Student: The target is a response regulator transcription factor from Bacillaceae.

Target sequence: MAKIALLDKDPLARDKMRQSLRMEESYRIVAEGQDGRFVLPIMRAHNPDIYIMCSKMPNVNGVEAAKELIEEVSEAKIIMVFSNEQDIELTASLCAGVMGFVSIERIEDWLKEAVRNLLSNRIYMDPYISTEILKEYRKLSDRTKKHKFGRASIFTTREQVVLQSLVKGKSNFEIADELHISDKTVKNHISSILKKSDTECRTRAVVKAIKYGWVKF

Starting minibinder: MSSEEDRLFDNQFLEILENVLEYAEQYTSEQLEVTLDVIEDWMEYYPDSPNYEDYKKLYEALKKKLEEQQ

Folding the sequences together gives this model.
């Protein structure tokens, strides 16, 4: 029999949670709270297997309650319930160790399934949450693609051309001649490249550009 | 950039994809298309992943789910 705690300021939300779980005889609601301050007292009194928490609570919100709980019980199983994606602080919730996310609109359909998943050490994520996390993985891949193809967003178009010429070993004079600009203008572009790449000299900038794929070579 | 950072995200990525596939019926076609694109990008980014074969299987399974919606 799994012991479940419900934490949400809204008694109607807690009713939805209770109704969603009522038909499952293997689950027992052992505690309820209106405030994130109750998460540790509930843990000490009842030792729940699952904590279902609203992301938005008075005094101690869901993210802070999750952090406090997991600090005391490292394998605590938490389902975050949310009504608005801005309320869940997604990065902080994931870093705290929250394994389940269910929107308030999906409680009747999916809360029981989320509980089953967490009891089996599997995650449950609302499609909105999954999609937001996947965007972070895309950002990681995109940064590598930009470096691999020499398309770093920090460089202007002209700076990118100058950087490509530096990697090919061209002198300032050769760059100035090819681009039909003054030697002074080339030096200014190189200075800007050094600043943006956080390097102290052109040799270091060339090495970094090759290493991180900022140019085709 | 860090190979340690890549390993941490790789295991999390696998769990997320398994969850998406298990509950694919909750996802829009657009969300599944994004998921497929991210799988391709991650496989290119981390070709030595211990989970690489799992990503190939997940990609084909999710592609089938997307086709069933269309």
């Amino acid at each position: 029999m799994a012991k479940i705690a419900l934490l949400d300021k809204d008694p109607l939300a807690r009713d939805k949670m209770r109704q969603s779980l009522r038909m499952e005889e293997s689950y027992r609601i052992v505690a309820e709270g209106q405030d994130g301050r109750f998460v540790l007292p509930i843990m000490r009194a009842h030792n729940p297997d699952i904590y279902i928490m609203c992301s938005k609570m008075p005094n101690v919100n869901g993210v802070e309650a999750a952090k406090e709980l997991i600090e005391e019980v490292s394998e605590a199983k938490i389902i975050m319930v949310f009504s608005n994606e801005q309320d869940i602080e997604l990065t902080a919730s994931l870093c705290a160790g929250v394994m389940g996310f269910v929107s308030i609109e999906r409680i009747e359909d999916w809360l029981k399934e989320a509980v089953r998943n967490l009891l089996s050490n599997r995650i449950y994520m609302d499609p909105y949450i999954s999609t937001e996390i996947l965007k972070e993985y895309r950002k990681l891949s995109d940064r590598t693609k930009k470096h691999k193809f020499g398309r770093a967003s920090i460089f202007t178009t002209r700076e990118q051309v100058v950087l490509q010429s530096l990697v090919k070993g061209k002198s300032n004079f050769e760059i100035a001649d090819e681009l039909h600009i003054s030697d002074k203008t080339v030096k200014n572009h190189i200075s800007s490249i050094l600043k943006k790449s956080d390097t102290e000299c052109r040799t270091r900038a060339v090495v970094k550009a090759i290493k991180y794929g900022w140019v085709k070579f | 950039m860090s190979s340690e950072e890549d390993r941490l995200f790789d295991n999390q990525f696998l769990e997320i994809l398994e969850n998406v596939l298990e509950y694919a019926e909750q996802y829009t076609s657009e969300q599944l298309e994004v998921t497929l694109d991210v799988i391709e990008d991650w496989m290119e980014y981390y070709p030595d992943s211990p989970n690489y074969e799992d990503y190939k299987k997940l990609y084909e399974a999710l592609k089938k789910k997307l086709e069933e919606q269309q």

All structures and outcomes here are computed, not measured.

The first trial is F13L, in binder helix 1, where phenylalanine rests against target L134 and Y137. Should it bind worse than the start?

Tutor: No, it should bind better, and becomes the running best. Leucine keeps only Y137, while binder M1 gains target L140 and binder I16 gains target M125. A smaller side chain may let the helix settle better.

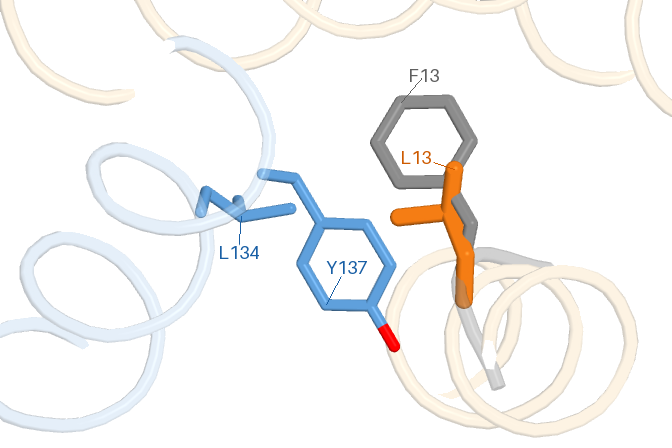
F13L beside target L134 and Y137, with the old side chain gray, the new orange and target residues blue. Dashes in these pictures mark polar contacts in a single prediction; a bond that most other predictions lack is treated as absent in the text.

Student: Does E15N, at a helix 1 glutamate touching target I123, weaken binding?

Tutor: It is predicted to be about equivalent, so E15 stays. Asparagine only grazes I123, suggesting this contact matters little.

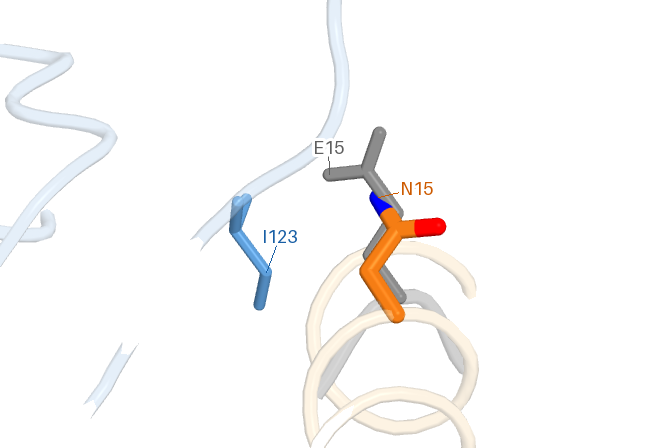
E15N beside target I123.

Student: In helix 1, I16 touches target M125 and L134, N19 hydrogen-bonds to the target's I123 and M125 backbone, and Q26 meets target W110 and Y124. Is binding worse or better with I16Y, N19E and Q26L?

Tutor: Far worse, by prediction, with no reliable pose. Crowding or lost hydrogen bonds could be responsible, but no single replacement can be blamed.

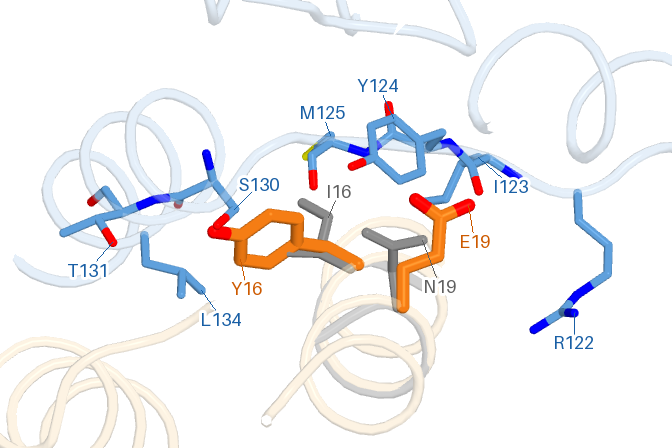
I16Y and N19E laid onto the earlier pose, near target I123, M125 and L134.

Student: In helix 2, V38 lies against target L134 and R138, and Y45 against target S141. If the running best acquires V38T and Y45S, which way does binding move?

Tutor: Upward, the predictions say, and both carry forward. Each keeps its contacts and adds a hydrogen bond to the target backbone, T38 at L134 and S45 at S141. Binder V34 and Y46 also gain contacts, while M1 loses its own. Small hydroxyl side chains seem to suit this face, though the credit is shared.

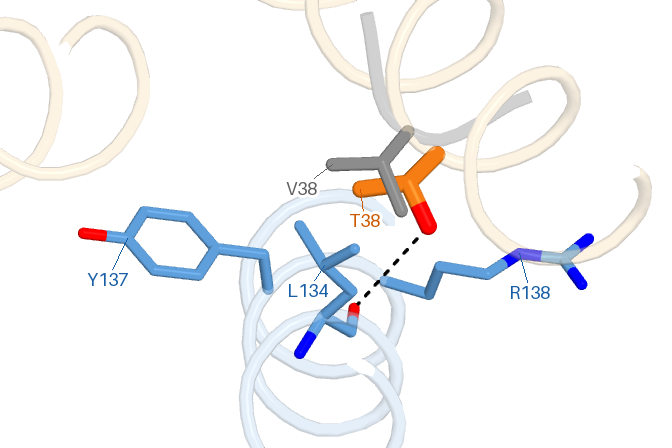
V38T beside target L134, Y137 and R138.

Student: Binder L13 touches target Y137, I16 nestles among target I123, M125, L134 and Y137, and E44 in helix 2 forms a salt bridge with target K145. Should L13F, I16W and E44D together bind worse?

Tutor: Yes, far worse in the prediction, without a dependable pose. Tryptophan may be too bulky there, but its effect is not isolated.

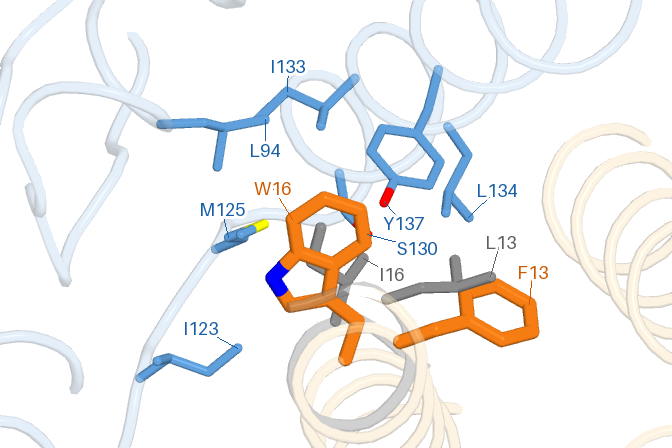
I16W and L13F near target M125, L134 and Y137.

Student: V20 in helix 1 just brushes target S130 and L134. Does V20Y make a weaker binder?

Tutor: Yes, a much weaker one is predicted. Tyrosine presses against both, but binder I16 loses target L134, and binder Q31 and V34 lose target T131. The ring probably wedges its neighbors away.

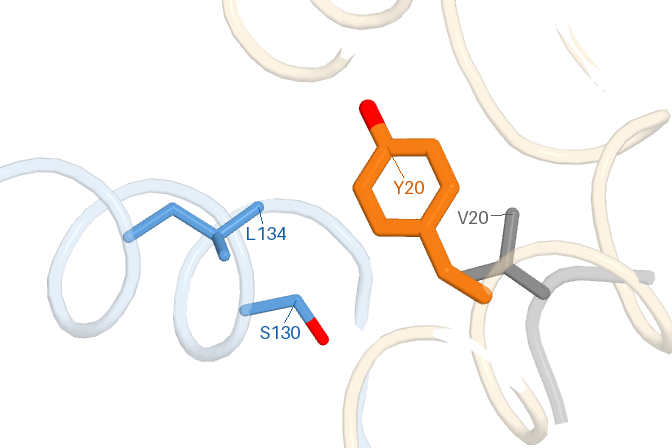
V20Y beside target S130 and L134.

Student: Binder N19 touches target I123 and Y124 and hydrogen-bonds to the M125 backbone. Is binding worse or better with N19G?

Tutor: Worse, as modelled. Glycine holds no lasting contact, and its flexibility may also loosen the helix.

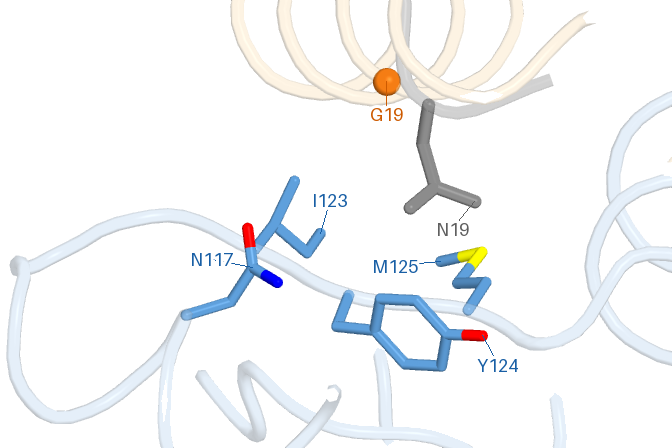
N19G near target I123, Y124 and M125.

Student: Suppose we take N19M, T38Y and E44Q, where the old residues bond to the target's M125 backbone, L134 backbone and K145, respectively. Where does binding go?

Tutor: Sharply downward, by prediction. Binder M19 and Y38 still touch the target but lack those hydrogen bonds, Q44 loses the salt bridge, and binder Y27 and D37 lose contacts too. Added bulk apparently cannot make up for the polar links.

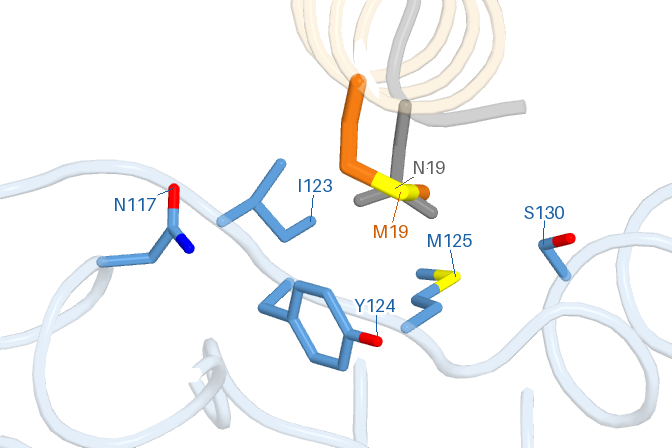
N19M near target I123, Y124 and M125.

Student: Binder L13 meets target Y137 through packing and a backbone hydrogen bond. Should L13F alone bind worse than the running best?

Tutor: Yes, it is expected to bind worse. Phenylalanine regains target L134, but the hydrogen bond goes, and binder V34 loses target K135. As in the first trial, leucine seems the better fit.

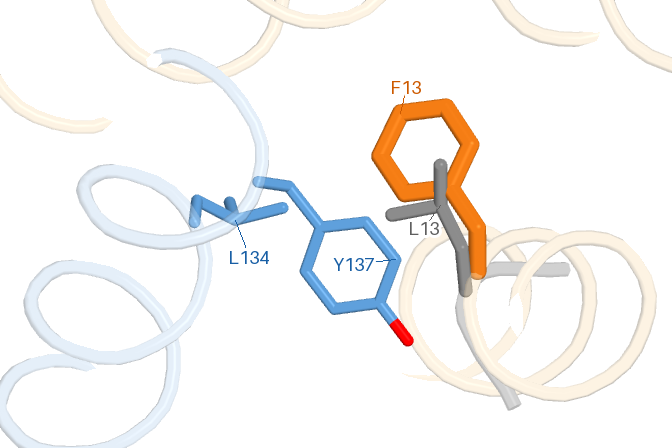
L13F beside target L134 and Y137.

Student: F9 in helix 1 touches target Y137 and L140, L13 also touches Y137, and Y27 in the binder's loop meets target P127 and S130. Do F9V, L13F and Y27L weaken binding?

Tutor: Yes, greatly, the predictions say, and no trustworthy pose emerges. L13F is unfavorable alone; removing two aromatic contacts and Y27's hydrogen bond to S130 plausibly adds to that.

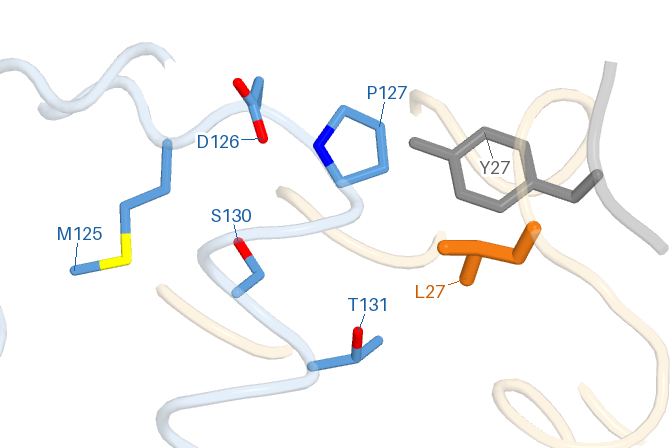
Y27L near target P127 and S130.

Student: Is binding worse or better with F9S, Y27V and Q31L? These replace the same two aromatics, plus a helix 2 glutamine lying against target P127 and T131.

Tutor: Far worse, as computed, again without a clear pose. Those rings may be anchors, though neither is tested alone.

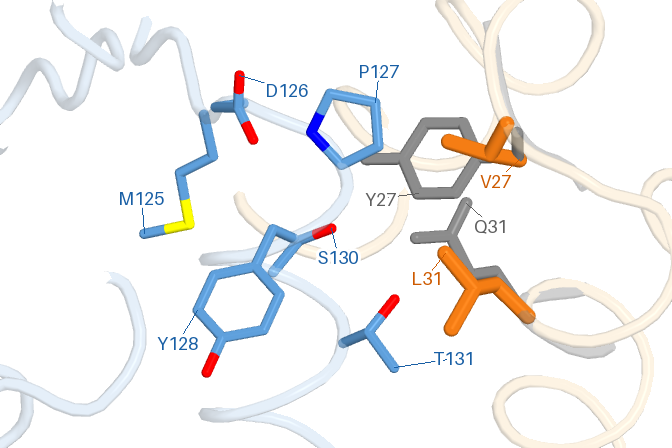
Y27V and Q31L laid onto the earlier pose, near target P127, S130 and T131.

Student: In helix 1, E5 has no stable contact and Q12 touches target L94. In helix 2, D41 pairs with target R138 but sits near target D142. With E5Y, Q12K and D41S, which way does binding move?

Tutor: Upward, by prediction, and all three join the running best. Y5 skims target T91 and C95, K12 keeps L94, and S41 hydrogen-bonds to target R138, S141 and K145. Those bonds and relief from D142's like charge may outweigh the salt bridges to R138 lost at binder positions 37 and 41, but the replacements are not separated.

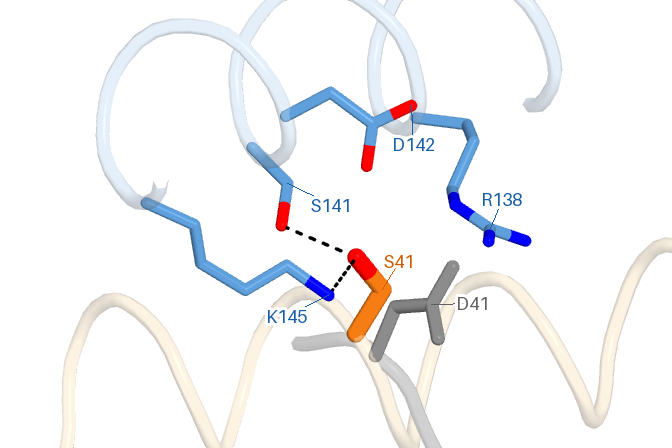
D41S among target R138, S141, D142 and K145.

Student: Binder L13 still holds target Y137, and loop residue P47 grazes target K148. Should L13I with P47A bind worse?

Tutor: Yes, far worse is the expectation. I13 touches Y137, but A47 makes no regular contact, the pose shifts, and binder positions 9 and 13 lose their backbone hydrogen bonds to Y137. Either isoleucine's branching near the backbone or the loss of proline's rigidity could be the cause.

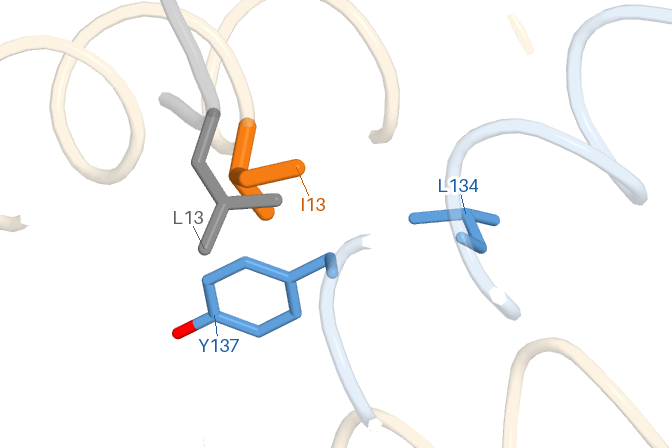
L13I beside target L134 and Y137.

Student: Binder F9 now touches target T91, L94, C95, Y137 and L140, K12 touches target L94, and W42 in helix 2 covers target Y137, L140 and S141. Do F9S, K12E and W42M make a weaker binder?

Tutor: Yes, far weaker, as modelled. S9 and E12 let go, M42 keeps only Y137, and the binder shifts. Together they probably strip a hydrophobic patch of its cover.

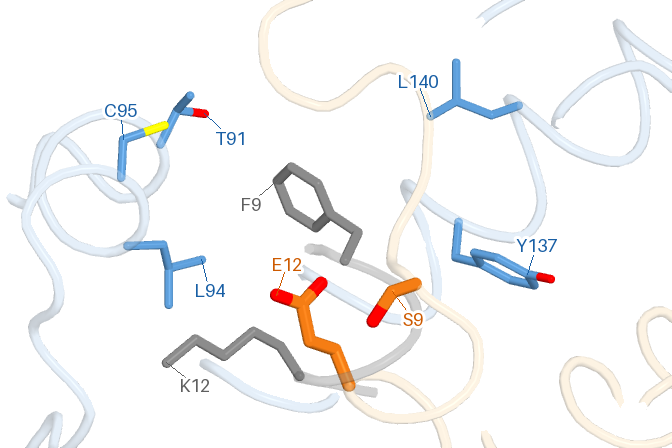
F9S and K12E near target L94, Y137 and L140.

Student: L17 in helix 1 scarcely reaches target L134. Is binding worse or better with L17H?

Tutor: Far worse, by prediction. Histidine leans on L134, but the pose moves, and binder F9 loses target T91, C95 and its hydrogen bond to Y137. A polar ring may fit poorly beside this hydrophobic spot.

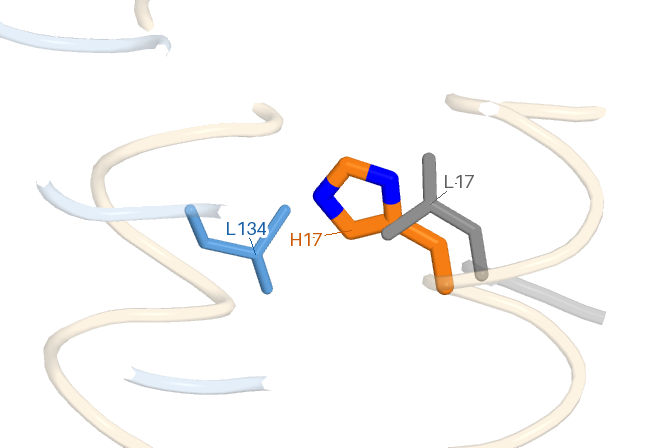
L17H beside target L134.

Student: Which design is best overall?

Tutor: The one carrying E5Y, Q12K, F13L, V38T, D41S and Y45S. It is predicted to bind far better than the start, with a confidently modelled interface.

Its sequence: MSSEYDRLFDNKLLEILENVLEYAEQYTSEQLEVTLDTIESWMESYPDSPNYEDYKKLYEALKKKLEEQQ

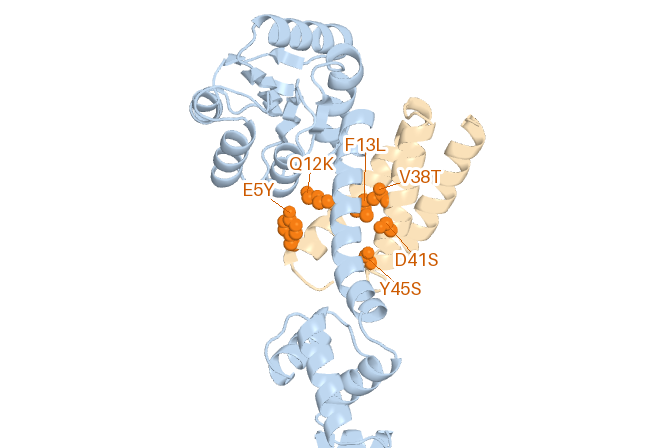
The final complex, with the target pale blue, the binder pale orange and side chains that differ from the start as orange spheres.

Student: What does this target want from a binder?

Tutor: The predictions favor hydrophobic cover for target L134, Y137 and L140, with aromatics at binder positions 9 and 42, leucine at 13 and isoleucine at 16. Around that, they favor hydrogen bonds: binder N19 to the target's M125 backbone, Y27 to target S130, and small hydroxyl side chains at 38, 41 and 45 along the target helix from L134 to K145. Of these positions, only 13 and 19 are tested singly.

They disfavor phenylalanine at binder position 13, histidine at 17, glycine at 19 and tyrosine at 20. Avoid a larger side chain that gains a contact by displacing its neighbors.